# Antibody substitutions at the helical face of an HMA domain

A methionine projected from a helix at the centre of the binding site, offering a flexible, nonpolar side chain among serines and charged residues. It belonged to the target, an HMA domain-containing protein from Chloroflexota, and the binder was an antibody Fv. All structures were computer models, and all binding effects were predicted from them rather than measured.

Target sequence: MTRKTYIISDMHCSSCVMRLEALEDSLPGVQRVSASYQKQTLQVDFDEQTLSEEQFLAAVEQLGYHPQQK

Starting antibody: VH: QVQLQESGPGLVKPSETLSLTCSVSGGSISKAAYTWIRQPPGKGLEWVGYIFSTGNTDYNPSLKSRITISVAPSKNHFSLELTSMTAADTAVYYCARPESWGLMYFEYWGQGTLVTVSS VL: DIVMTQSPVSLPVTPGEPASISCNSSQSLLHSDGKNYLDWYLQKPGQSPKLMIYLASNRAFGVPDRFSGSGSGTDFTLKISRVEAEDVGVYYCMQNLFDPHTFGPGTRVDIK

In silico complex, binder last:
Amino acid sequence: MTRKTYIISDMHCSSCVMRLEALEDSLPGVQRVSASYQKQTLQVDFDEQTLSEEQFLAAVEQLGYHPQQK
Amino acid sequence: QVQLQESGPGLVKPSETLSLTCSVSGGSISKAAYTWIRQPPGKGLEWVGYIFSTGNTDYNPSLKSRITISVAPSKNHFSLELTSMTAADTAVYYCARPESWGLMYFEYWGQGTLVTVSS
Amino acid sequence: DIVMTQSPVSLPVTPGEPASISCNSSQSLLHSDGKNYLDWYLQKPGQSPKLMIYLASNRAFGVPDRFSGSGSGTDFTLKISRVEAEDVGVYYCMQNLFDPHTFGPGTRVDIK
Repeated sequence: MTRKTYIISDMHCSSCVMRLEALEDSLPGVQRVSASYQKQTLQVDFDEQTLSEEQFLAAVEQLGYHPQQK
Repeated sequence: QVQLQESGPGLVKPSETLSLTCSVSGGSISKAAYTWIRQPPGKGLEWVGYIFSTGNTDYNPSLKSRITISVAPSKNHFSLELTSMTAADTAVYYCARPESWGLMYFEYWGQGTLVTVSS
Repeated sequence: DIVMTQSPVSLPVTPGEPASISCNSSQSLLHSDGKNYLDWYLQKPGQSPKLMIYLASNRAFGVPDRFSGSGSGTDFTLKISRVEAEDVGVYYCMQNLFDPHTFGPGTRVDIK
């Protein structure tokens, strides 16, 4: 189980947080997604055997957000 | 089916703190934005703020210094505290939530409770 | 804050005739996911608001097909193809793309 934190500077509201955190239910291999638009951070706990970091970041981008490495 | 009901005092004195509770029935507190919206008599709707089931909150900036929204999952409640009440805070207060996580359009509303601020 | 405006302020209607309500936002509500984060609520006299249209054009559960929503970006329309007496009330648009979430001032629909 791996924990990563990303900067999402275009996450500007509570609706953004809700859309991003919903990845917890839609992506196999994700255990937890926690977002803060106040800090502009997205933290993910995921199983690397089930989901790659690249696949997670692609899902974030499909929601219209642009994650950057911290 | 999820049902919401507001409870609390209908009358609050100026400068005092309003405390409201929204009871959730027909399901447990789940992943969603649990929301307060208010409406002054004869006027439009104003978003007050949310709490996510994880405890994260987001407040209307015009009120944020006076608001606390909290959730008690074991009691199936969420609540609003609004300090330093004035006549401008007289309103019907609604609790609301969307159908599911990731949504921000409100399928479920309480019946609303009128709170009057009077001396 | 995103300013929402609505027109007309008041709309007297004759039953059986069409009605049209406009909503405008001070910024585009079209997100990069291709969705417009604009909803419509009806508040009947003495009642809580009820969701009518979500994401600009989708009817909420149980909403009759005489209600339709359209528009994109900053300009949105709610149409009622044939108004019925039960459609009386105040219609609010709301945006939920930006915080704080903001409502339009409302359009009152009354029978003439």

Antibody residues are marked HC (heavy chain) or LC (light chain) and numbered sequentially along each chain; unmarked residues are the target's. Initially, heavy-chain loops surrounded M18, and HC K31 formed salt bridges with E24 and D25. The light chain reached C13 to S15, R19, and L63 to Y65. Each candidate was made from, and compared with, the best design so far, called the reference.

## HC T57N + HC M104F

The candidate carrying HC T57N + HC M104F ranked higher and became the reference. In CDR-H3, HC M104 had touched only M18, whereas the phenylalanine lay against S15, M18 and R19. HC N57, in CDR-H2, merely grazed S14. Hydrogen bonds to S14 from HC D58 and LC D99 were lost, while others formed to R19 and the S15 backbone. A broad ring plausibly covered the helix better, although neither substitution was tested alone.

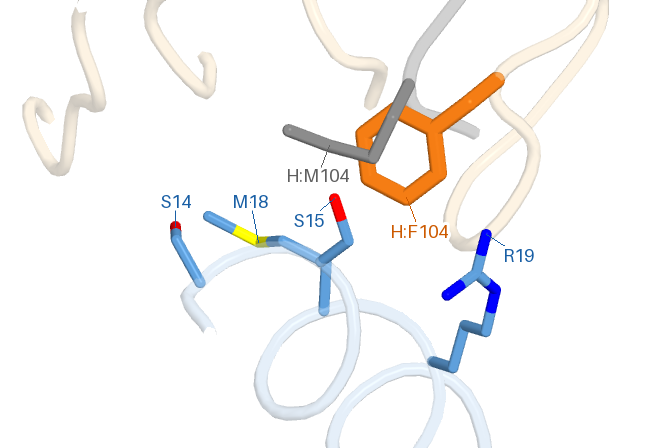
HC M104F is shown with the old side chain in gray, the new one in orange, and target S14, S15, M18 and R19 in blue. In every panel, a dashed line is a polar contact in that particular model; the discussion ignores those that don't recur across predictions.

## LC H31V

Predicted affinity was far lower with LC H31V. This CDR-L1 histidine had hydrogen-bonded to the L63 backbone and rested against G64 and Y65. The candidate could not be placed reliably on the target, perhaps because valine offered neither the ring nor its hydrogen-bonding nitrogens.

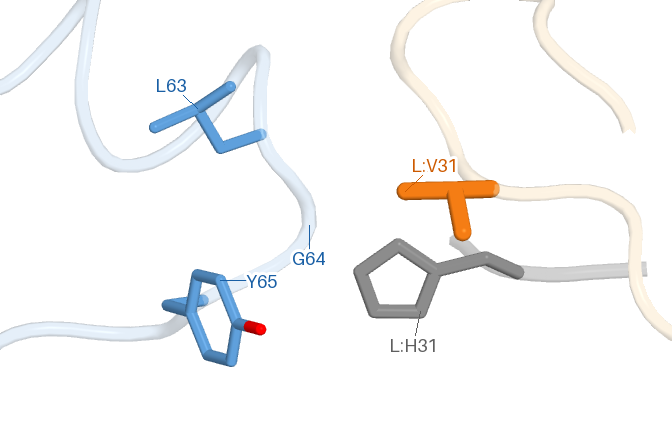
LC H31V is shown beside target L63, G64 and Y65.

## LC L97T + LC D99N

LC L97T + LC D99N, both in CDR-L3, ranked far lower. LC L97 had only brushed C13 and R19, while LC D99 had touched C13 and hydrogen-bonded to S15 and the backbone of S14 and S15. No dependable complex emerged. Neutralizing the aspartate may have weakened those bonds, but the threonine could equally have been responsible.

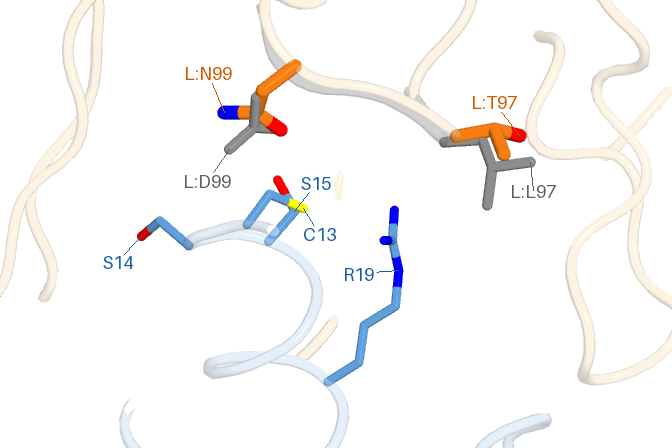
LC L97T + LC D99N is overlaid on the earlier design's pose, near target C13, S14, S15 and R19.

## LC L97M

On its own, LC L97M gave a much lower predicted affinity and left the binding geometry uncertain. The leucine's marginal contacts with C13 and R19 did not explain so large an effect.

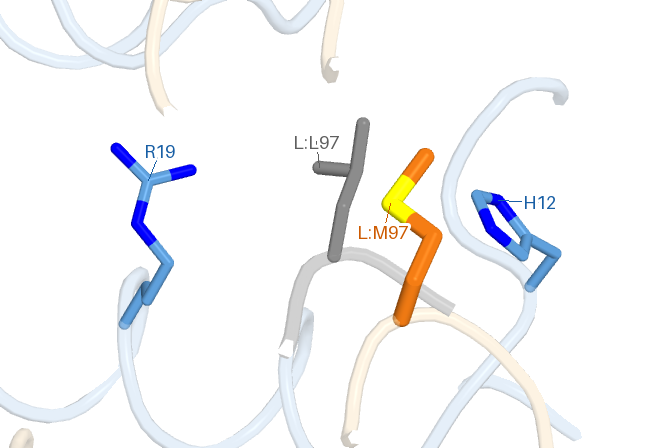
LC L97M appears with target H12 and R19.

## HC K31Y + HC Y50I

With HC K31Y + HC Y50I, the design ranked far lower. HC K31, in CDR-H1, had paired with E24 and D25, and HC Y50, in CDR-H2, had hydrogen-bonded to S14 while leaning on M18. The new interface was too uncertain to interpret. Losing the positive charge, the hydroxyl-bearing ring or both could have accounted for the drop.

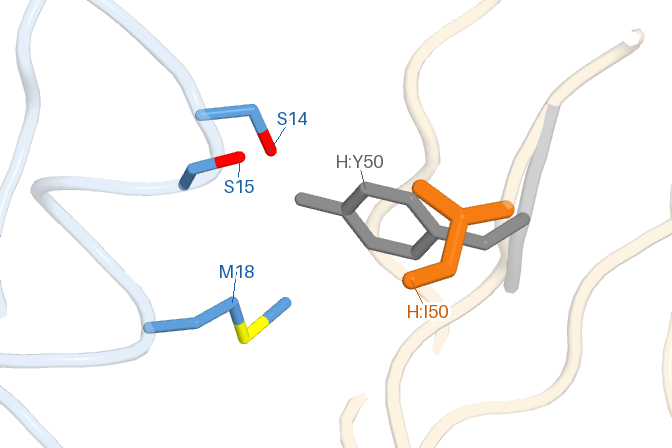
HC Y50I is laid onto the earlier design's pose, with target S14, S15 and M18.

## HC G102Y

HC G102Y ranked far below the reference. This CDR-H3 glycine had sat just within reach of M18, R19 and A22, and the tyrosine candidate had no trustworthy placement. There may have been no room for a ring so near the helix.

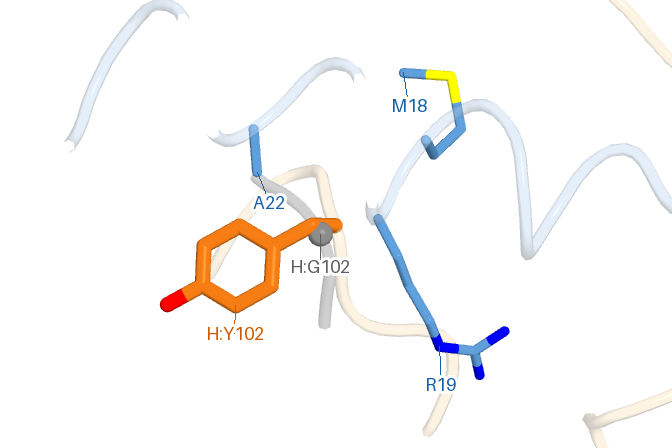
HC G102Y is drawn with target M18, R19 and A22.

## HC G102N

Predicted affinity was also far lower for HC G102N, again without a reliable complex. Since a smaller, polar residue fared like tyrosine, the position probably required either minimal bulk or a backbone conformation that glycine adopts most easily.

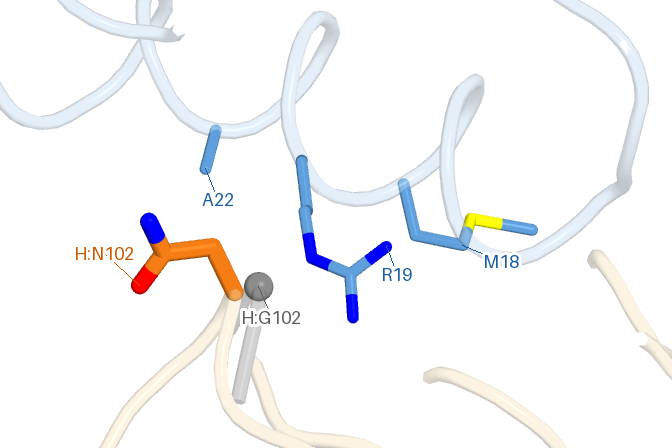
HC G102N is drawn with target M18, R19 and A22.

## LC S32G

LC S32G ranked higher and was carried forward. The CDR-L1 serine had touched G64 and hydrogen-bonded to its backbone, whereas glycine only skimmed it. The contacts therefore did not explain the gain, though added backbone freedom may have eased the loop's fit.

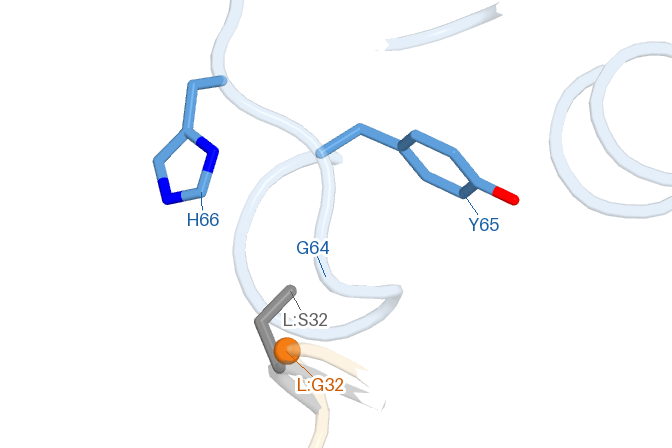
LC S32G is shown near target G64, Y65 and H66.

## HC G102A + LC D99E

The pair HC G102A + LC D99E ranked much lower, and its orientation on the target was unresolved. Alanine added a methyl group near M18, R19 and A22, while glutamate lengthened the side chain that had engaged C13 to S15. The earlier replacements of HC G102 cast suspicion on the alanine, but the two effects could not be separated.

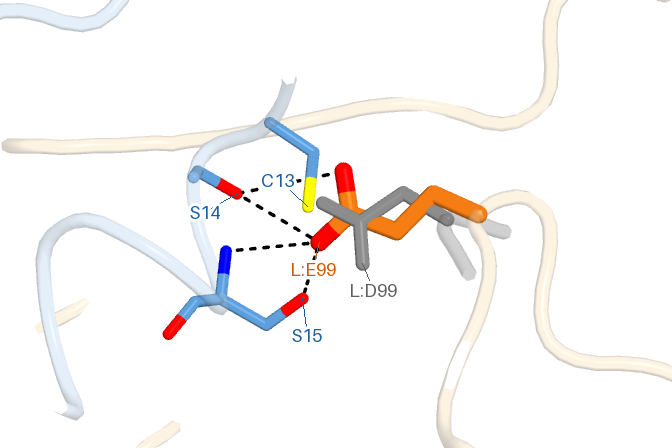
LC D99E appears beside target C13, S14 and S15.

## HC D58L

HC D58L lowered predicted affinity. Like the aspartate, this CDR-H2 leucine rested against S14, but hydrogen bonds from HC Y50 to S14 and LC H101 to S15 disappeared. A nonpolar group may have disturbed the polar network around the serines.

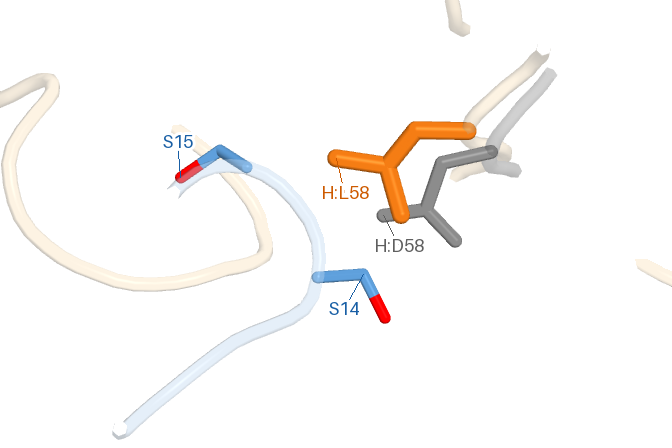
HC D58L is shown with target S14 and S15.

## HC F52N + LC D99P

Combining HC F52N + LC D99P produced a higher-ranking candidate, the next reference. In CDR-H2, asparagine preserved the contact with M18. Proline stayed against C13 but gave up the aspartate's hydrogen bonds, showing that these were dispensable in this combination.

Elsewhere, HC Y50 settled against S14, HC D58 regained its hydrogen bond to that serine, and R19 traded a bond with LC N96 for one with the LC L97 backbone. HC K31 lost its salt bridge to D25. Proline may have stiffened CDR-L3 in a useful shape, although its contribution was not isolated.

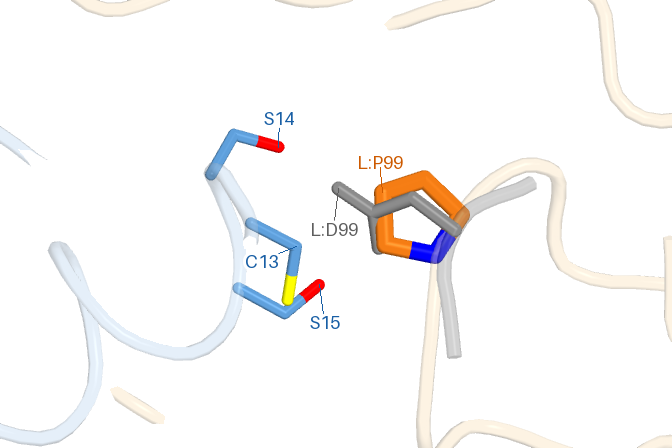
LC D99P is drawn beside target C13, S14 and S15.

## LC D33N

LC D33N ranked far lower. The CDR-L1 asparagine kept the aspartate's contact with L63 and added a hydrogen bond to its backbone, but LC H31 lost its own bond there. Packing of HC Y50 with S14 and HC N52 with M18 also lapsed. The amide may have competed with the histidine and shifted the antibody, so that a new bond came at a net cost.

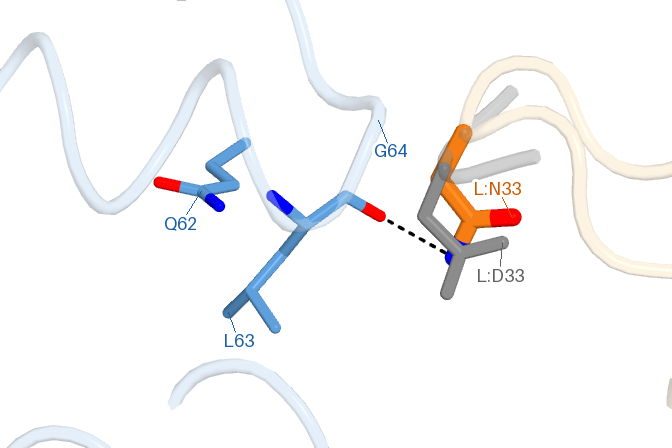
LC D33N appears with target Q62, L63 and G64.

## HC N56I

Predicted affinity was higher with HC N56I, which was retained. The CDR-H2 asparagine had made only glancing contact with V17, M18 and E21, whereas isoleucine nestled against M18. A branched hydrocarbon probably suited the nonpolar methionine better than an amide had.

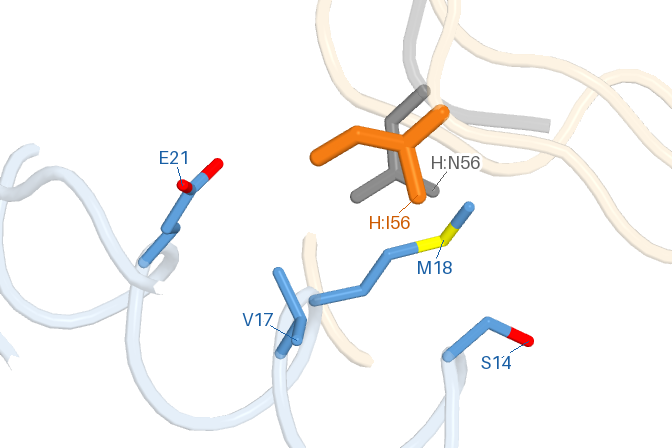
HC N56I is shown among target S14, V17, M18 and E21.

## LC L97P

LC L97P ranked about level with the reference and was not adopted. The hydrogen bond to R19 survived, consistent with its coming from the antibody's backbone. Bonds from HC Y50 and LC H101 to S15, and from LC H31 to L63, were lost without evident penalty. The contacts left unclear why proline was tolerated when methionine, in an earlier reference, had not been.

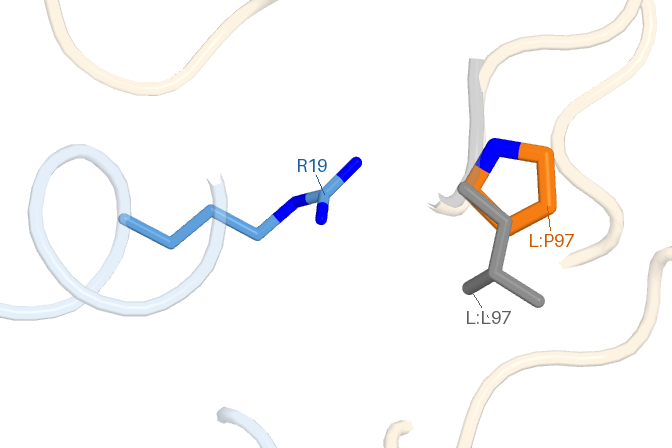
LC L97P is drawn with target R19.

## HC D58N + LC Y37H

The candidate with HC D58N + LC Y37H ranked lower. HC N58 still hydrogen-bonded to S14 but no longer fitted closely against it, and the CDR-L1 histidine scarcely reached R19, where tyrosine had rested. HC Y50 lost its packing with S14, and LC H101 its bond to S15. Loosening at either site could have explained the decline.

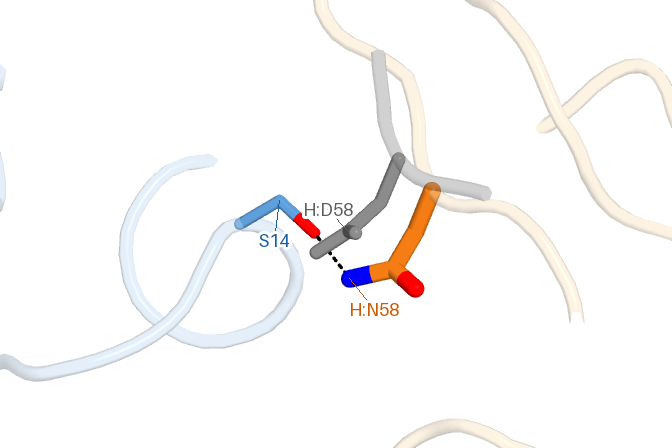
HC D58N appears beside target S14.

## LC N96D

LC N96D raised predicted affinity and entered the reference. This CDR-L3 position kept its backbone hydrogen bond to R19, while HC K31 gained a salt bridge with E21 and a hydrogen bond to the V33 backbone. Negative charge near the arginine may have helped, although no salt bridge between them appeared.

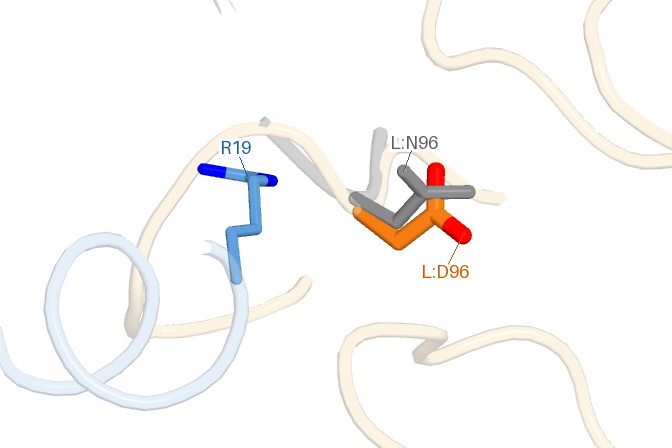
LC N96D is shown with target R19.

## LC P99L

With LC P99L, the ranking was far lower. Proline had lain against C13 and S15, but leucine retained only C13. HC K31 lost its newly gained interactions and HC Y50 its packing with S14, although HC W101 now met E21. These distant changes suggested that the compact, rigid proline had helped set the antibody's orientation.

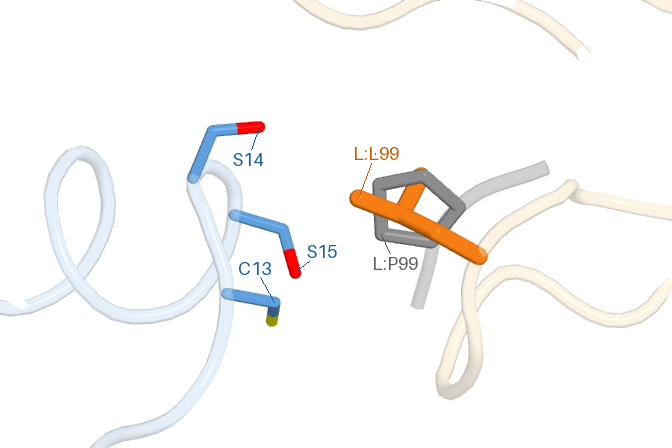
LC P99L is drawn near target C13, S14 and S15.

## The resulting design

The best design carried HC F52N + HC N56I + HC T57N + HC M104F and LC S32G + LC N96D + LC D99P. It ranked far higher than the starting antibody, and its interface was modelled with confidence.

Final antibody: VH: QVQLQESGPGLVKPSETLSLTCSVSGGSISKAAYTWIRQPPGKGLEWVGYINSTGINDYNPSLKSRITISVAPSKNHFSLELTSMTAADTAVYYCARPESWGLFYFEYWGQGTLVTVSS VL: DIVMTQSPVSLPVTPGEPASISCNSSQSLLHGDGKNYLDWYLQKPGQSPKLMIYLASNRAFGVPDRFSGSGSGTDFTLKISRVEAEDVGVYYCMQDLFPPHTFGPGTRVDIK

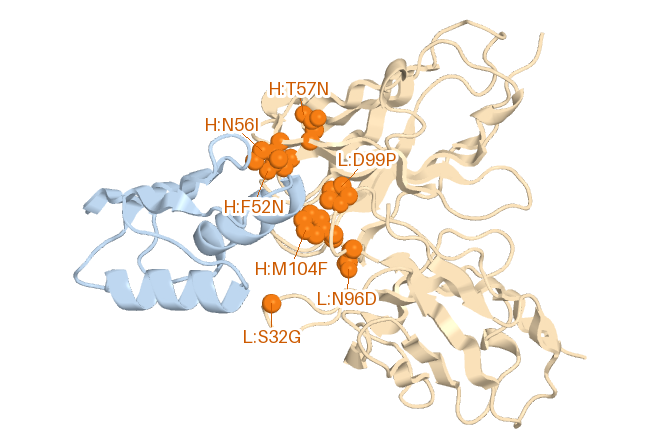
The final complex is shown with the target in pale blue, the antibody in pale orange, and side chains that differ from the start as orange spheres.

## What the predictions favored

At the centre, the predictions favored nonpolar cover for M18 from HC I56 and the rings of HC Y50 and HC F104, with polar HC N52 accepted alongside. Further along the helix, HC W101 covered A22, E24 and D25, and the positive HC K31 met E21 and E24.

Around S14 and S15, they favored hydrogen-bonding side chains at HC Y50, HC D58 and LC H101, with LC P99 against C13 and S15. R19 was held by the backbone of LC D96 and LC L97, with aspartate preferred to asparagine at the former. The stretch from L63 to Y65 was best matched by LC H31, LC G32 and an acidic LC D33.

The predictions argued against adding a side chain at HC G102, placing valine at LC H31, or placing leucine at HC D58 or LC P99. Chemical similarity offered little protection, since LC L97M and LC D33N each sharply lowered predicted affinity.